The binder covers a mostly hydrophobic surface formed by two helices of a DUF2007 domain-containing protein from Alcaligenaceae, with a polar loop at one edge.

Target sequence: MVPVYTPKSEPETAVIVALMEAYGIAYFMQGGAFGTMYPGPVSNSLNARTLMVEDDQAELARELLRPFL

Starting design, a 93-residue minibinder: SLRRIIQKLLYLLADIARAIEEGPSEATRRRIRRDVHRFRDDLHRVDSDFDDDMDDIVRQADEHPENLLRIHAKLTKALVRIPRKRRRLEAAQ

Here is the predicted structure of the unmutated complex.
Amino acid sequence: MVPVYTPKSEPETAVIVALMEAYGIAYFMQGGAFGTMYPGPVSNSLNARTLMVEDDQAELARELLRPFL
Amino acid sequence: SLRRIIQKLLYLLADIARAIEEGPSEATRRRIRRDVHRFRDDLHRVDSDFDDDMDDIVRQADEHPENLLRIHAKLTKALVRIPRKRRRLEAAQ
Repeated sequence: MVPVYTPKSEPETAVIVALMEAYGIAYFMQGGAFGTMYPGPVSNSLNARTLMVEDDQAELARELLRPFL
Repeated sequence: SLRRIIQKLLYLLADIARAIEEGPSEATRRRIRRDVHRFRDDLHRVDSDFDDDMDDIVRQADEHPENLLRIHAKLTKALVRIPRKRRRLEAAQ
């Protein structure tokens, strides 16, 4: 899996997840679950959620996410 | 086509998300309301199955234009349905 995009906000995250689900793209958000256990500015890099996409779907995912880039 | 509609929806959602993050001006809220109406019209011309969803979203934008988060949430739900229908139509060929 490769990193594709780090959403800037929760509204962006919601759209991106909905889009990956709708297109059947194999994905996960790296880092988000740890951040809910350790809220605050110290864990901002640990709270950052990066969209990770299956290697052969990464180009499609980046194309779909162009409006956010 | 539904492909073009999906692209328009994604640009609209990205713009609304940016407005929410930045604290939108009244002019920005009015532009987003107009863009929501235009998107409803564009989608209706392509596929009327989403008319009920879009009428609800347009009503939300008309009655509570200050609540961009709710407009964004409702549009995001439509994003799930449109690509799924496009894939179904392609598979049925």

Binder helices 1 and 4 lie across a strip running from target P11 through V15 and L19 to Y23, with target P67 and F68 alongside. None of these binders has been made or assayed; all structures and binding effects are computed. Each round alters the incumbent, the best design so far, and substitutions carry forward only where stated.

## Round 1: R84->W

What does R84->W do on helix 4, where the arginine only grazes target A22? The variant ties with the incumbent in silico. Tryptophan finds no lasting partner, so its large ring probably adds little buried surface.

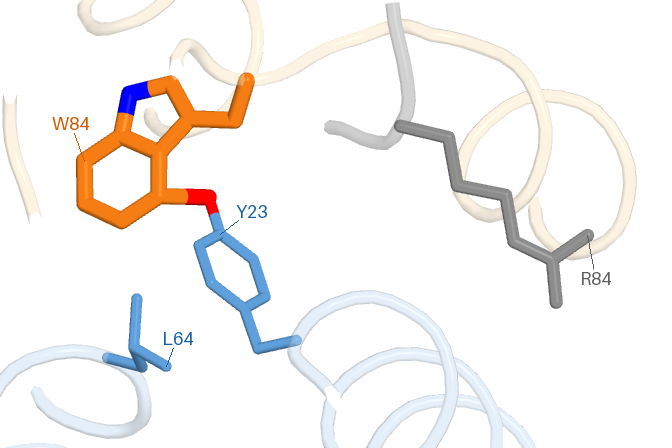
R84->W near target Y23 and L64, with the old binder overlaid on the new pose (old side chain gray, new orange, target residues blue). Dashes in these pictures mark polar contacts in a single prediction; the text follows the consensus of the predictions, so the two can differ.

## Round 2: T76->M

Binder T76 rests against target V15, so how does T76->M fare? It underperforms in silico. The binder can no longer be placed reliably, which leaves crowding by the longer methionine as only a guess.

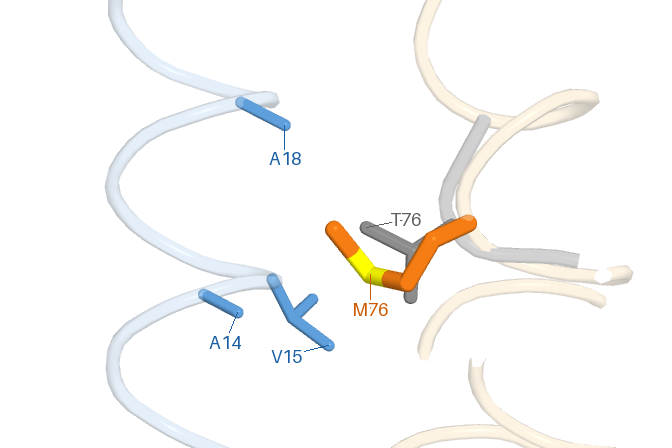
T76->M beside target A14, V15 and A18.

## Round 3: E21->K + R84->F

What follows from E21->K + R84->F, given that the glutamate touches target S9 and the arginine brushes target A22? The pair underperforms the incumbent in silico. No dependable binding arrangement emerges, so the charge reversal and the added ring cannot be judged separately.

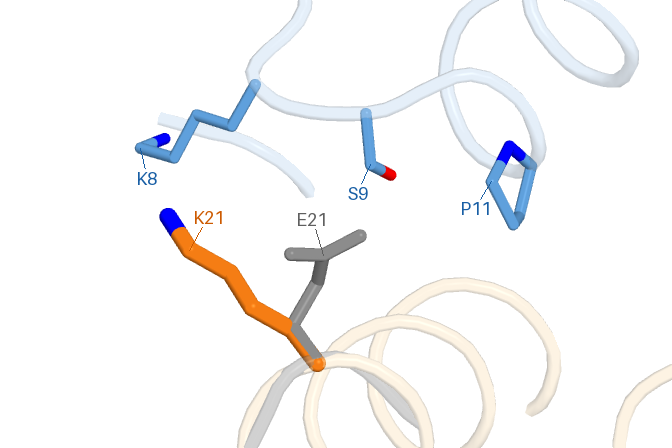
E21->K near target K8, S9 and P11, with the variant overlaid on the earlier design's pose.

## Round 4: I20->L + P83->I

Binder I20 has no stable contact, while P83 sits against target A22 and Y23; what does I20->L + P83->I bring? It outperforms the incumbent by a wide margin in silico, and both substitutions are kept.

Binder L20 now reaches target P11 and I83 retains the proline's partners, although binder L79 leaves target L19. Replacing proline may regularize helix 4 while supplying a larger hydrophobic side chain, but neither substitution is tried alone.

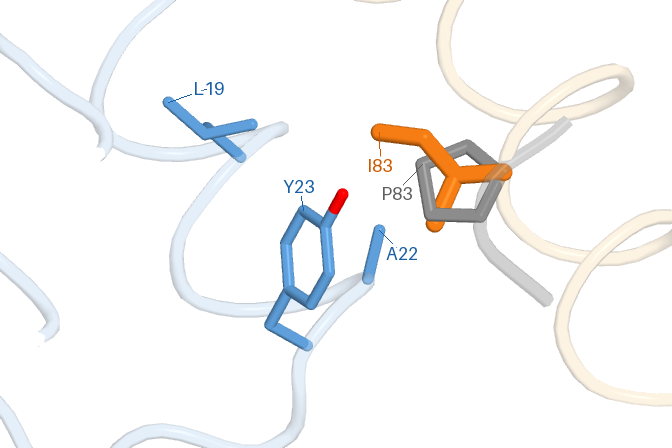
P83->I beside target L19, A22 and Y23.

## Round 5: R86->M

How does R86->M affect helix 4, where the arginine just skims target Y23? In silico, the variant far outperforms the incumbent and replaces it. Methionine settles against that tyrosine, whose aromatic ring probably suits a flexible, nonpolar neighbor better than a charged one here.

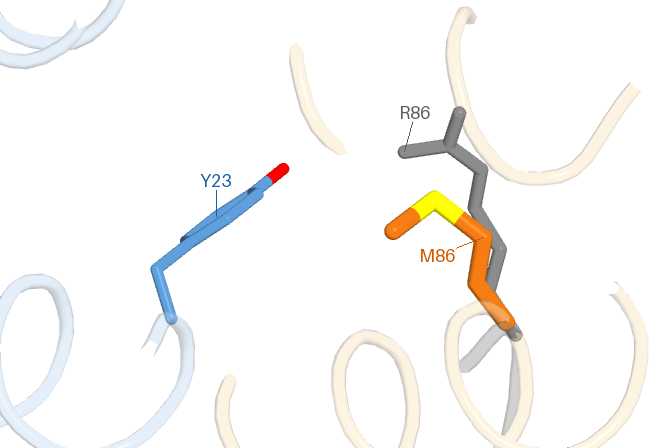
R86->M beside target Y23.

## Round 6: E21->A + E90->A

Binder E21 now touches target K8, and E90 has no regular partner; what happens with E21->A + E90->A? The result is essentially unchanged in silico. Neither alanine engages the target, suggesting that the lysine contact is dispensable.

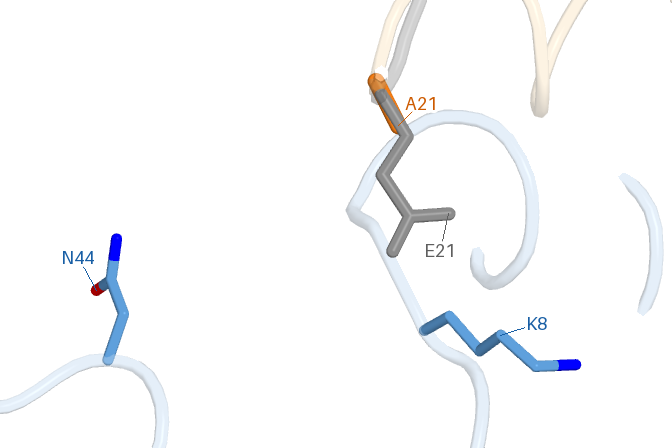
E21->A near target K8 and N44.

## Round 7: R45->G

Does R45->G matter on helix 2, where the arginine makes no sustained target contact? The variant comes out level in silico. Glycine makes none either, and its tendency to loosen helices has no evident cost here.

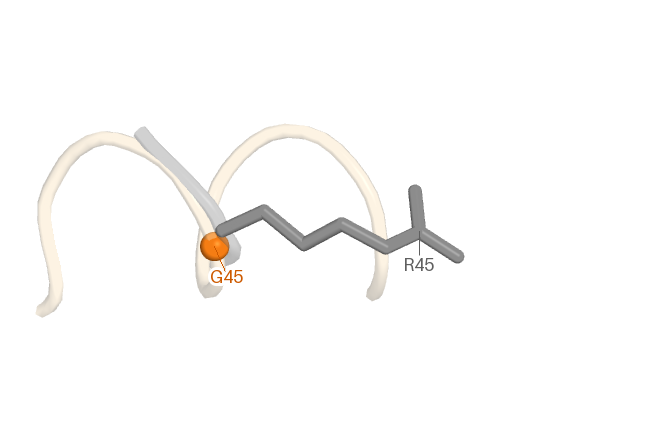
R45->G, with no target residue close enough to draw.

## Round 8: Y11->D

On helix 1, Y11 lies against target P67; what is the effect of Y11->D? It underperforms sharply in silico. Aspartate hardly reaches the proline, and a new contact between binder V80 and target A18 does not compensate. Aromatic rings pack well against proline, which a short, charged side chain probably cannot imitate.

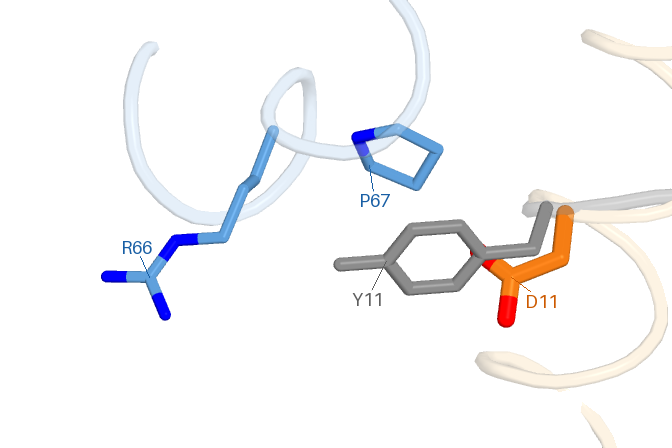
Y11->D beside target R66 and P67.

## Round 9: E21->A

What does E21->A do alone, replacing the glutamate that meets target K8? It roughly matches the incumbent in silico. The contact disappears as in round 6, perhaps cheaply because exposed charges are already well served by water.

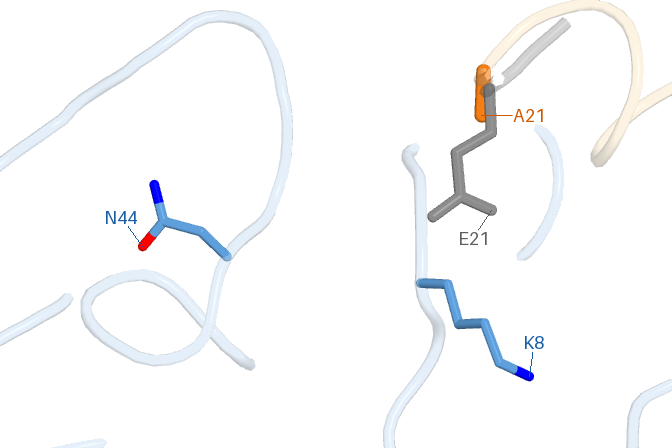
E21->A with target K8 and N44.

## Round 10: A14->W + T76->V

Binder A14 nestles against target P67 and F68, and T76 against target V15; how does A14->W + T76->V compare? In silico, it underperforms by a large margin.

Tryptophan touches target E12 and F68, while valine only grazes target A14, V15 and A18. Binder V80 gains target A18, but binder L10 and H72 lose target P67 and V15, respectively. The bulky ring may wedge the surfaces apart, though valine could share responsibility.

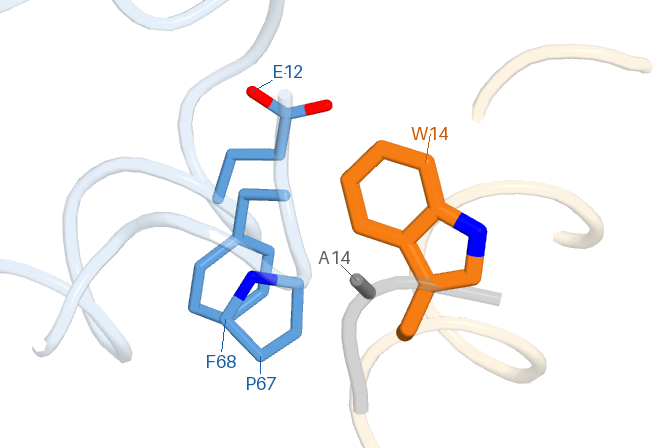
A14->W among target E12, P67 and F68.

## Round 11: I83->S + M86->R

With binder I83 covering target A22 and Y23, and M86 also on that tyrosine, what comes of I83->S + M86->R? The variant heavily underperforms the incumbent in silico.

Serine retains only the tyrosine, to which arginine forms a hydrogen bond. Binder L79 and V80 pick up target L19 and A18, while binder A14 loses target P67. Polar contacts seem a poor exchange for nonpolar packing here, but undoing round 5 could explain the drop without any cost from serine.

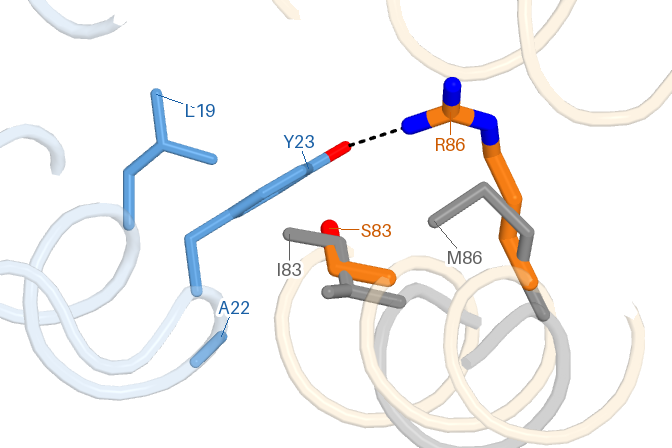
I83->S + M86->R near target L19, A22 and Y23.

## Round 12: H72->I

What about H72->I on helix 4, where histidine touches target P11 and V15? It outperforms the incumbent in silico and is carried forward.

Isoleucine keeps only target V15, which binder T76 releases. Meanwhile binder A17, L69 and V80 gain target E12, P11 and A22, respectively. A nonpolar side chain plausibly suits the valine better and lets the surrounding helices settle.

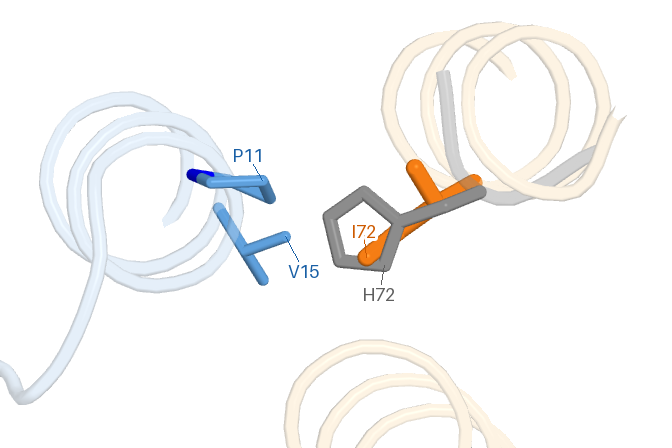
H72->I beside target P11 and V15.

## Round 13: E21->L + L69->V

Binder E21 meets target K8, and L69 meets target P11; where does E21->L + L69->V lead? The two designs are about even in silico. Leucine keeps the lysine contact, but valine falls short of the proline. Binder R18 loses a hydrogen bond to the target P67 backbone as binder V80 gains target A18, so small effects may cancel.

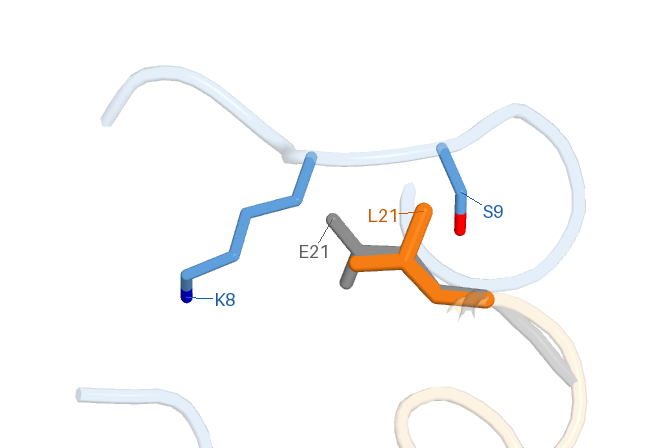
E21->L near target K8 and S9.

## Round 14: L20->E

How does L20->E play out on helix 1, where leucine leans on target P11? It makes little difference in silico. Glutamate scarcely reaches the proline, and binder E21 and I72 lose target K8 and V15. The contacts do not explain this tolerance, which hints that position 83 matters more in round 4.

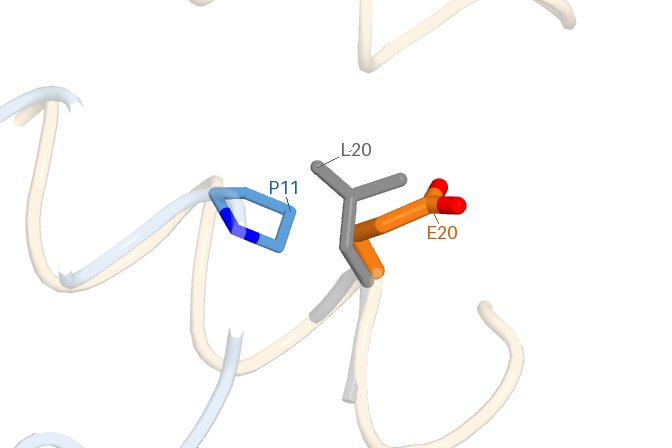
L20->E beside target P11.

## Round 15: A14->Y + R18->L

Binder A14 touches target P67 and F68, and R18 hydrogen-bonds to that proline's backbone; what does A14->Y + R18->L produce? A variant that greatly underperforms in silico.

Tyrosine keeps both partners, but leucine cannot make the hydrogen bond and loses touch. Binder L69 leaves target P11, while binder V80 gains target A18. Crowding at position 14 would fit round 10 too, though the missing bond is another candidate.

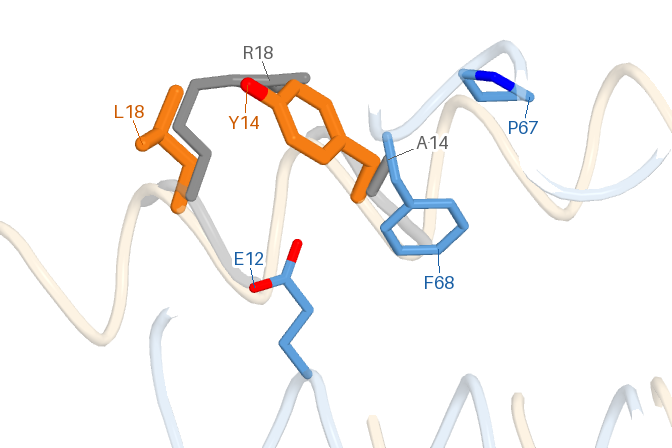
A14->Y + R18->L near target E12, P67 and F68.

## Round 16: L69->I + R87->E

Binder L69 contacts target P11, while R87 lies on target Y23 and hydrogen-bonds to the backbone of target A22 and Y23; how does L69->I + R87->E fare? In silico, the pair underperforms severely.

Isoleucine preserves the proline contact, but glutamate only brushes the arginine's partners, and binder L10 loses target F68. The charge reversal is the likelier cause, since the carbonyl oxygens at the end of this target helix should disfavor a negative neighbor.

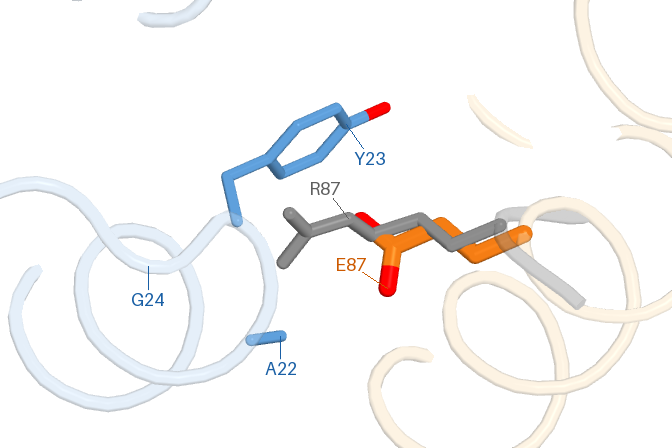
R87->E beside target A22, Y23 and G24.

## Round 17: L10->I

What does L10->I change on helix 1, where leucine spans target L19, L64, P67 and F68? The variant is on a par with the incumbent in silico. Isoleucine keeps all but target L64, so a similarly sized hydrophobic side chain apparently suffices.

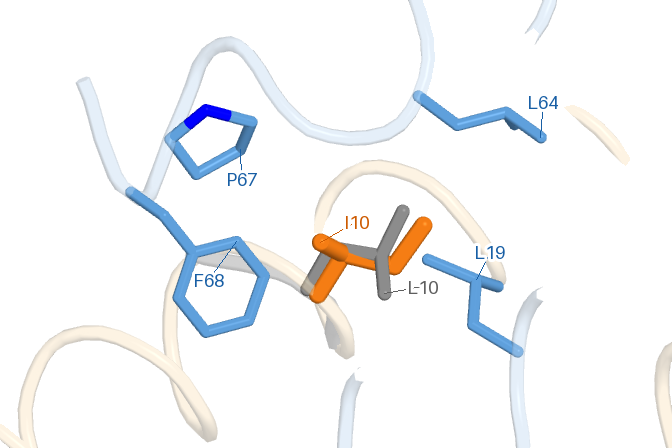
L10->I among target L19, L64, P67 and F68.

## Round 18: R87->F

Binder R87 bonds to the backbone of target A22 and Y23 and lies along the tyrosine; what happens with R87->F? The outcome is a near tie in silico. Phenylalanine gives up the hydrogen bonds but stays against the tyrosine. Aromatic packing may offset that loss in a way glutamate cannot.

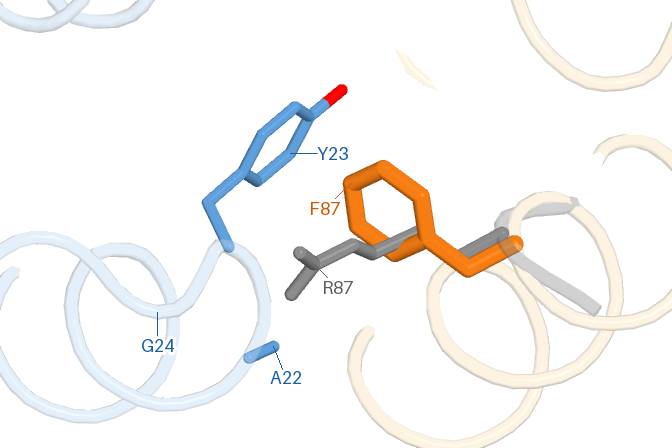
R87->F beside target A22, Y23 and G24.

## The resulting design

The best design carries I20->L + H72->I + P83->I + R86->M. It far outperforms the starting design in silico, and its interface is predicted with confidence.

Final sequence: SLRRIIQKLLYLLADIARALEEGPSEATRRRIRRDVHRFRDDLHRVDSDFDDDMDDIVRQADEHPENLLRIIAKLTKALVRIIRKMRRLEAAQ

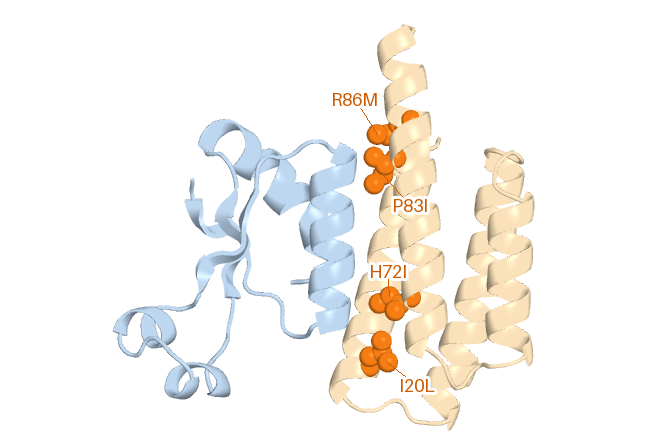
The whole final complex, with the target pale blue, the binder pale orange and side chains that differ from the start as orange spheres.

## What this target wants

On binder helix 4, the predictions favor nonpolar side chains: I72 against target V15, and I83 and M86 around target A22 and Y23. Positions 72 and 86 have the clearest support, having been changed singly. Binder position 87 accepts either arginine, which bonds to the target backbone, or phenylalanine.

On binder helix 1, they favor leucine or isoleucine at 10 and tyrosine at 11, covering the patch around target P67. A small residue at 14 and arginine at 18 also appear preferable, though that evidence comes from paired substitutions. Binder positions 20, 21, 45, 69, 84 and 90 each tolerate at least some change.

The predictions argue against aspartate at binder position 11, methionine at 76 and arginine at 86. Less certainly, they disfavor bulky rings at 14, serine at 83, glutamate at 87, and lysine at 21 combined with phenylalanine at 84.